# Mutating an antibody Fv against an integrating conjugative element protein

The target is an integrating conjugative element protein from a Chromatiales bacterium.

Target sequence: MLWLWCVPLLAGGAYQGFSAPQITFPVETPGMQAAIGVIDRELAHPPLRSIAILGADDISVQWLKINRGYLKSLGAIGIVVNVESFEQLEILRSYSSIPLIALSGAWAIEHYGVVYPVLIDARAGRLRQ

Starting Fv, with VH and VL each numbered sequentially: VH: QVQLKESGPGLVAPSQSLSITCTVSGFSEDNLWAHWVRQPPGKGLEWLGMIFATGKTLYNSALKSRLSISKDNSKSQVFLKMNSLQTDDTAMYYCARRDDDLSINDFALAYWGQGTLVTVSA VL: DIVMTQSHKFMSTSVGDRVSITCKASQDIGTYLAWYQQKPGQSPKLLIYSASSRYTGVPDRFTGSGSGTDFTFTISSVQAEDLAVYYCQQTRSSPYTFGGGTKLELK

Computed backbone of the complex, before any changes:
């Protein structure tokens, strides 16, 4: 497990209550982009907690709306890997049933791919859109 | 259809506080948010601030020390409070919001209330 | 703060003319720009968003163009009901500042 991936997730509410005044915008992840895709595969090592990966785009907004109930039932956290401003993040948060944290997604590329929105579903043991 | 209506005090004395209510109808109950814009008589538009559906606020930096924006989701109301009024705060005060069908990245104000005139005079 | 400048406070025109109103941003705002029309005694009405996209119900004679710092709003054939004040607004970052307005008047 990458230590960078563990630090944000295990830092005692950093992702849940994180209102970090230290976030510098834009938050960018070169190589990751929003797309409508077919992603559904088994995770060899499901994480302890479900994670949604998304951006500040209309595809991610629709995905948050459609999955509102399920994401909340999972107790998931969302990581926004491409967002230009605080204002964009706050609009995105207004559509979300789960906490959203702005953080570069380089940590996710190797194991979870380059397309968002995507759910790392710890309950189901699956990576899916 | 989305509708906004401002309600305010009309006449206010200098150094007093202004309170204006924006009542919003025709939207989802979970998505109450608005911008505040004012216009002095015969002059241009000035953005004052906004409140997001999350409850977070942004203010025009020139007025930030005197402004407070809040809301009551159960009443579909957004509130503007401005302290330490002076005569140059005389203006038409509008609430406005974006159309939710626009891209998340666009904050253009598609819906406006009729405005409420506030006159600051001794 | 991003300053929005409309260099002409007034523009004289005649019904049927083509008129263009300009707006300049003090820094690059991409296409995050809106145009509003305001008639006496009325609230502003959104005409153009994202610099060039016409809002629902807005007639085809109203168009917007530009990106970066220089923007243009055009009425291809002015009608009597188009006599109003026109404002640009940047929607890139708060405070979401307006231009000073351009009043379109009959000659």
């Amino acid at each position: 497990m990458l230590w960078l991936w563990c630090v944000p997730l295990l830092a005692g509410g950093a992702y849940q209550g994180f209102s970090a005044p230290q976030i510098t915008f834009p938050v960018e992840t070169p190589g990751m982009q929003a797309a409508i895709g077919v992603i559904d595969r088994e995770l060899a090592h499901p994480p302890l907690r479900s994670i949604a990966i998304l951006g500040a785009d209309d595809i991610s907004v629709q995905w948050l709306k459609i999955n509102r109930g399920y994401l909340k039932s999972l107790g998931a956290i969302g990581i926004v890997v491409n967002v230009e401003s605080f204002e964009q993040l706050e609009i995105l948060r207004s559509y979300s049933s789960i906490p959203l944290i702005a953080l570069s997604g380089a940590w996710a590329i190797e194991h979870y791919g380059v397309v968002y929105p995507v759910l790392i579903d710890a309950r189901a043991g699956r990576l899916r859109q | 259809q989305v509708q906004l209506k401002e309600s305010g005090p009309g006449l206010v004395a200098p150094s007093q506080s202004l309170s204006i209510t924006c009542t919003v109808s025709g939207f989802s109950e979970d998505n109450l948010w608005a911008h505040w814009v004012r216009q002095p008589p015969g002059k241009g538009l000035e953005w004052l601030g906004m409140i997001f559906a999350t409850g977070k606020t942004l203010y025009n930096s020139a007025l930030k020390s005197r402004l407070s924006i809040s809301k009551d989701n159960s009443k579909s109301q957004v509130f503007l409070k401005m302290n330490s009024l002076q005569t140059d705060d005389t203006a038409m005060y509008y609430c406005a919001r974006r159309d939710d069908d626009l891209s998340i990245n666009d904050f253009a104000l598609a819906y406006w209330g009729q405005g409420t005139l506030v006159t600051v005079s001794a | 703060d991003i300053v929005m400048t409309q260099s002409h406070k007034f523009m004289s025109t005649s019904v049927g003319d083509r008129v263009s109103i300009t707006c300049k941003a003090s820094q690059d705002i991409g296409t995050y720009l809106a145009w509003y029309q305001q008639k006496p005694g009325q609230s502003p009405k959104l005409l153009i968003y994202s610099a060039s996209s016409r809002y629902t119900g807005v007639p085809d004679r109203f168009t917007g163009s530009g990106s970066g710092t220089d923007f243009t709003f055009t009425i291809s054939s002015v009608q009597a009901e188009d006599l109003a004040v026109y404002y640009c607004q940047q929607t890139r970052s708060s405070p979401y500042t307006f231009g000073g307005g351009t009043k379109l008047e009959l000659k």

All structures and binding effects here are model predictions, so experiments might show something different.

## Mutant 1

Two mutations come together: VH arginine 98 to serine in CDR-H3 and VL tyrosine 96 to proline in CDR-L3. In the starting Fv, VH Arg98 grazes target Tyr95, and VL Tyr96 rests against target Glu87.

The result is a large predicted loss, and the parent sequence stands. The mutant cannot be placed reliably on the target, so there are no new contacts to read. Proline may distort its loop, or serine may leave CDR-H3 unsupported.

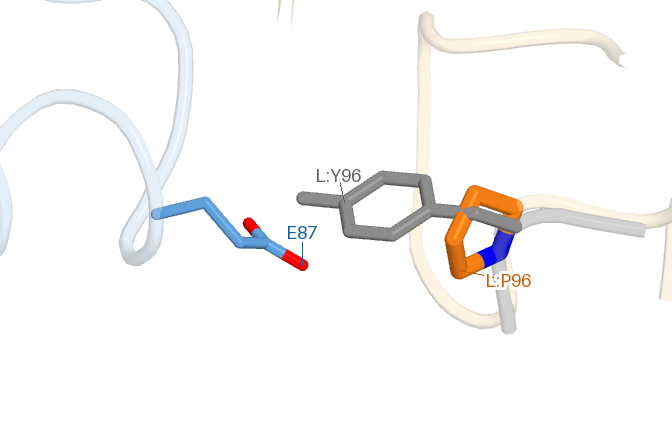
VL tyrosine 96 to proline, overlaid on the parent pose near target Glu87, with the old side chain gray, the new one orange and the target blue. Each close-up shows one of several predicted models, with close polar atoms joined by dashes; the description keeps to bonds found in a majority of the models.

## Mutant 2

This mutant changes VH lysine 56 to serine in CDR-H2 and VH phenylalanine 107 to methionine in CDR-H3. Both face a target helix, the lysine touching Phe86 and Glu90, the phenylalanine Glu87 and Ile91.

A predicted gain makes this the parent sequence. VH Ser56 keeps both neighbours and adds a hydrogen bond to target Glu90, while VH Met107 retains only Ile91. Elsewhere, new contacts include a salt bridge from VH Asp30 to target Arg68 and a hydrogen bond from VH Arg98 to target Tyr95, though VL Tyr32 loses its bond to target Glu84. Slimmer side chains may let the Fv settle differently, but neither mutation can be credited alone.

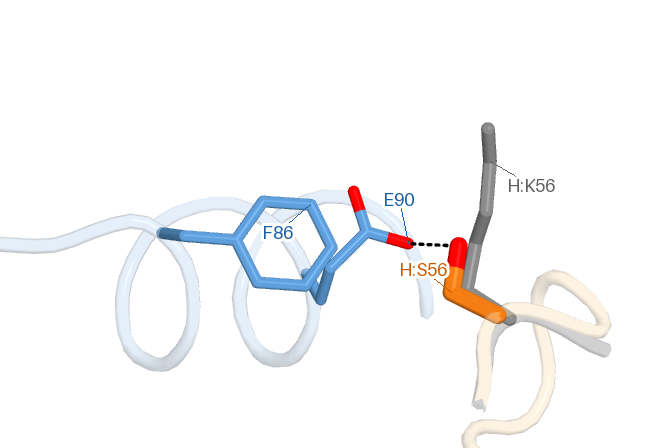
VH lysine 56 to serine, beside target Phe86 and Glu90.

## Mutant 3

The mutation is VL tyrosine 32 to arginine, in CDR-L1. The tyrosine now has no steady partner on the target.

The change brings a predicted gain and is carried forward. VL Arg32 forms a salt bridge with Glu84 in a target loop. Its reach and positive charge probably suit this carboxylate better than a tyrosine hydroxyl does.

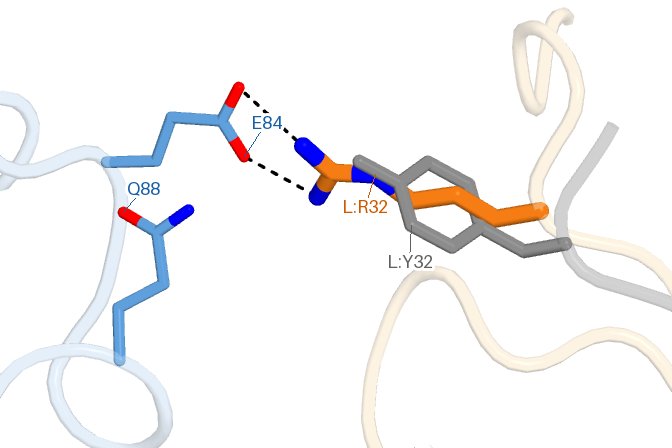
VL tyrosine 32 to arginine, with target Glu84 and Gln88.

## Mutant 4

In CDR-L3, the mutation is VL arginine 92 to lysine. The arginine pairs with target Glu84 in the starting complex but shows no stable contact in the current parent sequence.

The prediction is essentially unchanged, so arginine stays. Lysine finds no lasting partner either, and exchanging one loosely engaged positive charge for another probably alters little.

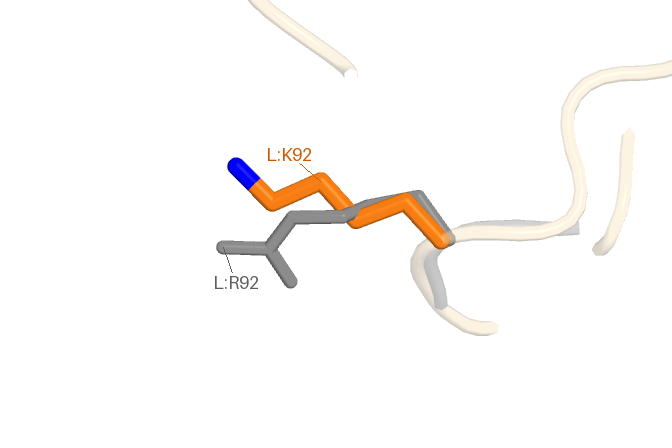
VL arginine 92 to lysine, with no target residue near enough to draw.

## Mutant 5

VH phenylalanine 52 to asparagine in CDR-H2 is paired with VH isoleucine 104 to arginine in CDR-H3. The phenylalanine lies across target Glu87, Glu90 and Ile91. The isoleucine nestles among target Ala56, Asp57, Val61, Ile91 and Leu92, with a backbone hydrogen bond to Asp58.

The predicted loss is large, and both mutations are dropped. No dependable binding arrangement emerges. Removing an aromatic face could be responsible, as could forcing a charge into a mostly hydrophobic patch.

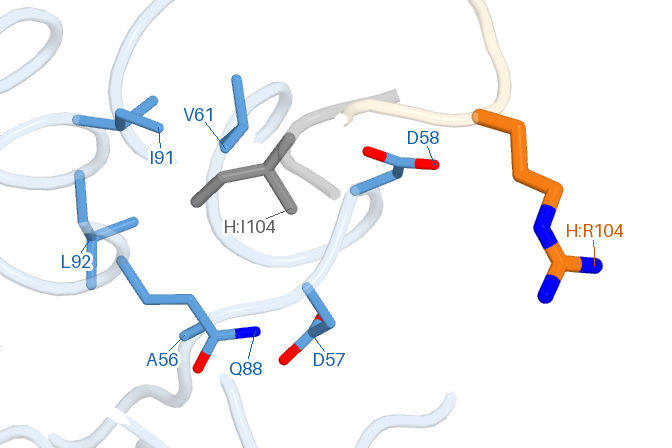
VH isoleucine 104 to arginine, overlaid on the parent pose among target Ala56, Asp57, Asp58, Val61, Gln88, Ile91 and Leu92.

## Mutant 6

Next is VH tryptophan 33 to methionine, in CDR-H1. The tryptophan touches target Ile91 in the starting complex but no longer does so consistently.

This gives a predicted gain and joins the parent sequence. VH Met33 sits against target Ile91, and VH Arg98 now does too. A flexible nonpolar chain likely fits around Ile91 more easily than a rigid indole.

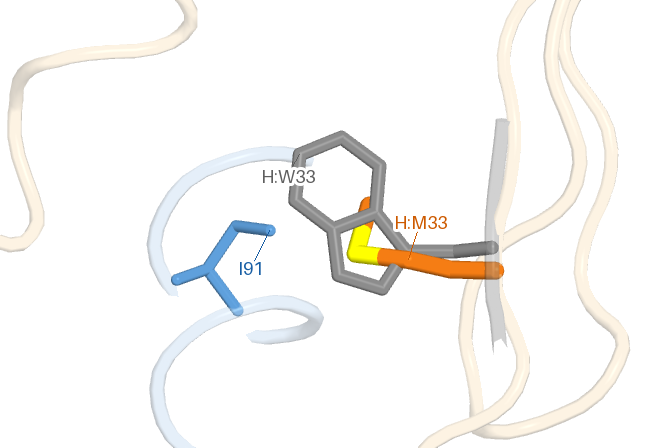
VH tryptophan 33 to methionine, next to target Ile91.

## Mutant 7

The mutations are VH asparagine 31 to glycine in CDR-H1 and VL serine 94 to arginine in CDR-L3. The asparagine brushes target Ser94, while VL Ser94 hydrogen-bonds to target Glu87.

Neither a gain nor a loss is predicted, and the parent sequence is retained. VL Arg94 forms a salt bridge with target Glu87, as does VH Glu29 with target Lys65. However, VH Gly31 has no steady contact, and VH Met33 leaves target Ile91. The new ion pairs may merely offset the lost packing.

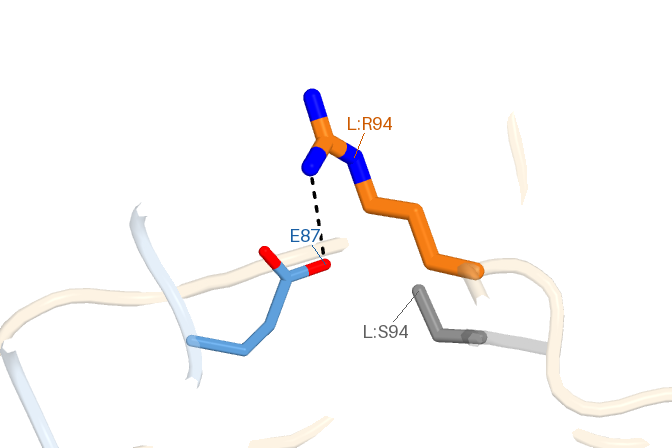
VL serine 94 to arginine, beside target Glu87.

## Mutant 8

This mutant combines VH serine 56 to histidine with VH serine 103 to asparagine, the latter in CDR-H3. VH Ser56 touches target Phe86 and hydrogen-bonds to Glu90, and VH Ser103 hydrogen-bonds to target Asp58.

A large predicted loss rules the pair out. Both hydrogen bonds disappear: VH His56 keeps only target Phe86, and VH Asn103 scarcely reaches Asp58. VH Met33, Leu58 and Ile104 also lose packing contacts. One or both sites probably lack room for a larger residue.

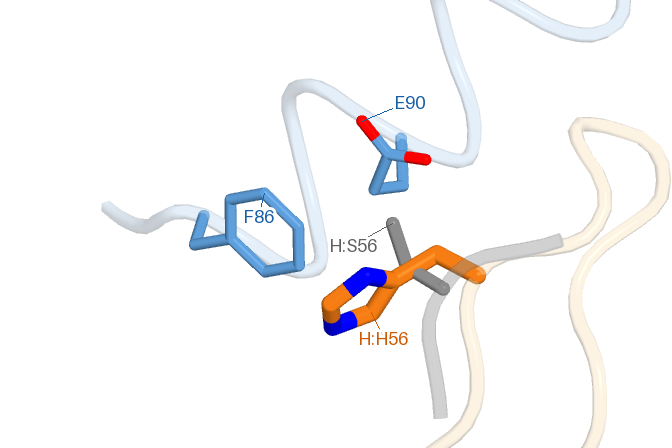
VH serine 56 to histidine, with target Phe86 and Glu90.

## Mutant 9

VH methionine 33 to lysine accompanies a reversion, VH methionine 107 to phenylalanine. Both methionines lie against target Ile91.

The pair yields a predicted loss and is set aside. VH Phe107 contacts target Glu87 and Ile91, but VH Lys33 has no stable partner. Among other shifts, VH Arg98 lets go of target Ile91 and Tyr95. A charge beside the hydrophobic Ile91 is a plausible cause, though the returning ring may contribute.

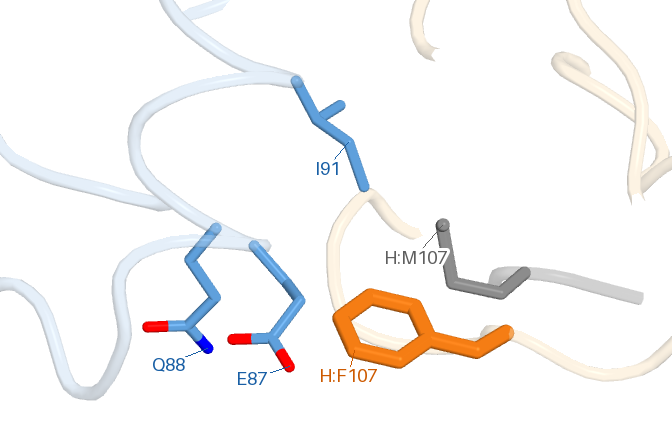
VH methionine 107 to phenylalanine, near target Glu87, Gln88 and Ile91.

## Mutant 10

Here the mutation is VL tyrosine 96 to lysine. In the parent sequence, this CDR-L3 tyrosine makes only glancing contact with target Glu87.

Predicted binding holds about level, and tyrosine remains. VL Lys96 does form a salt bridge with Glu87, but the cost of stripping water from both charges may cancel the benefit.

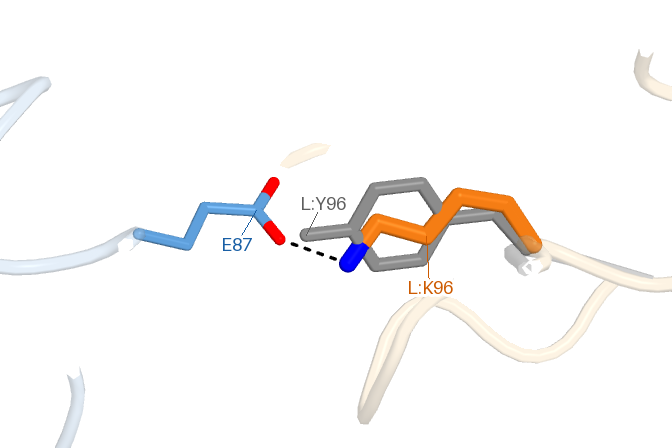
VL tyrosine 96 to lysine near target Glu87, with the parent Fv overlaid on the mutant pose.

## Mutant 11

This mutant carries VH methionine 33 to arginine and VL arginine 32 to tyrosine. The methionine touches target Ile91, and the VL arginine pairs with target Glu84.

Together they produce a large predicted loss, so neither is kept. VH Arg33 hydrogen-bonds to target Ser94 instead of covering Ile91, and VL Tyr32 only skims target Glu84 and Gln88. VH Arg98 again loses target Ile91 and Tyr95. Undoing the salt bridge of mutant 3 probably explains part of the loss, and giving up nonpolar packing may add to it.

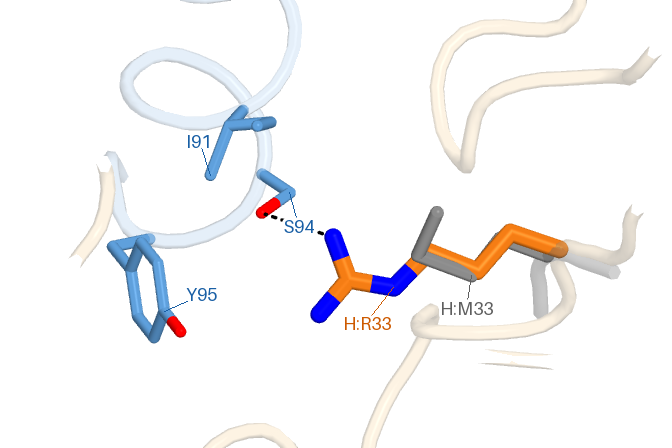
VH methionine 33 to arginine, with target Ile91, Ser94 and Tyr95.

## Mutant 12

The mutation is VH arginine 98 to lysine, at the base of CDR-H3. The arginine leans on target Ile91 and hydrogen-bonds to Tyr95.

Little changes in the prediction, and the parent sequence stays. VH Lys98 only just reaches those residues, and VH Met33 loses Ile91. These thinner contacts do not explain the neutral outcome, although a long, positive side chain may be enough here.

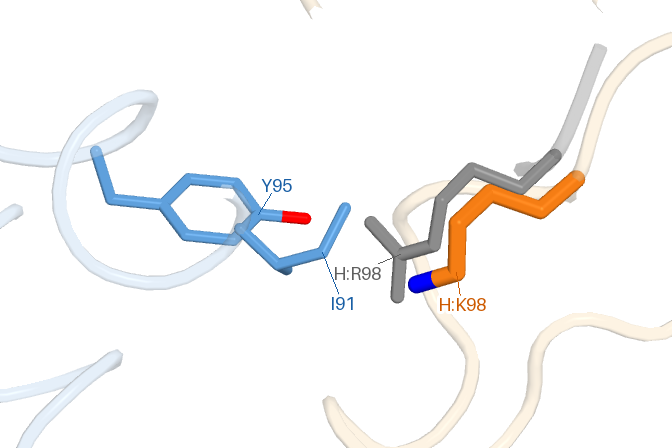
VH arginine 98 to lysine, beside target Ile91 and Tyr95.

## Mutant 13

VH serine 56 to valine is tested alone. The serine sits against target Phe86 and Glu90, hydrogen-bonding to the latter.

A predicted loss follows, and serine is retained. Valine touches both residues but has no hydroxyl to bond with. VH Met33, Leu58 and Asp100 also lose contacts with target Ile91, Phe86 and Tyr95, respectively. The missing bond and branched shape likely outweigh the contacts gained elsewhere with target Glu87 and Ser94.

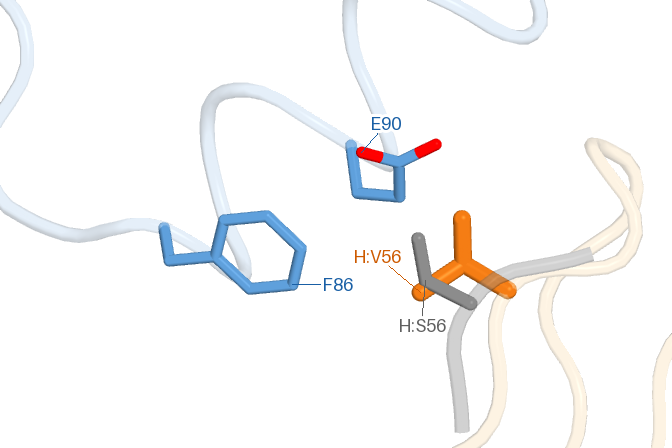
VH serine 56 to valine, against target Phe86 and Glu90.

## Mutant 14

At the same CDR-H2 site, the mutation is VH serine 56 to arginine. It replaces the hydroxyl that bonds to target Glu90 beside Phe86.

The outcome is a predicted loss, leaving the parent sequence as it is. VH Arg56 keeps both neighbours and forms a salt bridge with Glu90, but it also approaches target Arg93, and VH Met33 slips off target Ile91. Charge repulsion and extra bulk probably cost more than the bridge returns.

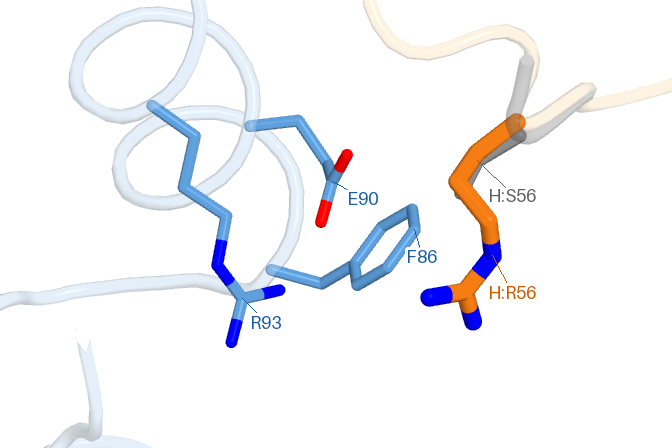
VH serine 56 to arginine, with target Phe86, Glu90 and Arg93.

## The final design

Mutant 6 is the best overall, with a large predicted gain over the start. It carries VH tryptophan 33 to methionine, VH lysine 56 to serine, VH phenylalanine 107 to methionine and VL tyrosine 32 to arginine. Its interface is modelled with confidence.

Final sequence: VH: QVQLKESGPGLVAPSQSLSITCTVSGFSEDNLMAHWVRQPPGKGLEWLGMIFATGSTLYNSALKSRLSISKDNSKSQVFLKMNSLQTDDTAMYYCARRDDDLSINDMALAYWGQGTLVTVSA VL: DIVMTQSHKFMSTSVGDRVSITCKASQDIGTRLAWYQQKPGQSPKLLIYSASSRYTGVPDRFTGSGSGTDFTFTISSVQAEDLAVYYCQQTRSSPYTFGGGTKLELK

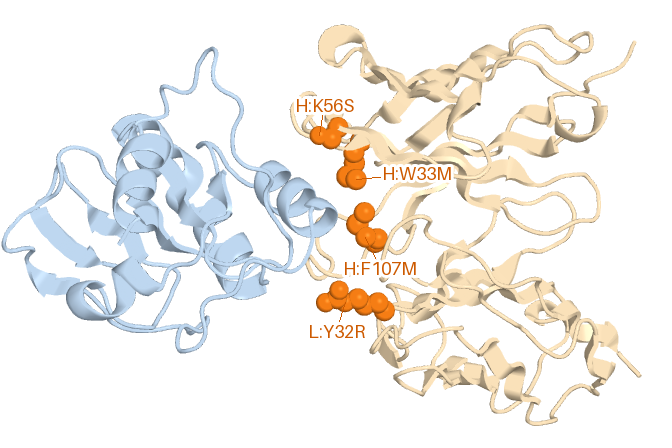
The whole final complex, with the target pale blue, the Fv pale orange and the side chains that differ from the start as orange spheres.

## What this target wants from a binder

The predictions favor nonpolar packing around target Ile91, supplied by flexible methionines at VH 33 and 107 together with VH Phe52 and Ile104. Of these, only Met33 is supported by a single mutation. VH 98 accepts either arginine or lysine.

Around that core, they favor small hydrogen-bonding side chains: serine at VH 56 for target Glu90 and, less certainly, at VH 103 for target Asp58. Arginine is preferred at VL 32, where it pairs with target Glu84.

The predictions argue against larger residues at VH 56. On the evidence of paired mutations only, they also disfavor positive charges at VH 33 or 104, asparagine at VH 52, serine at VH 98 and proline at VL 96. An extra salt bridge is not enough in itself: mutants that add one to target Glu87 or Glu90 show no predicted gain.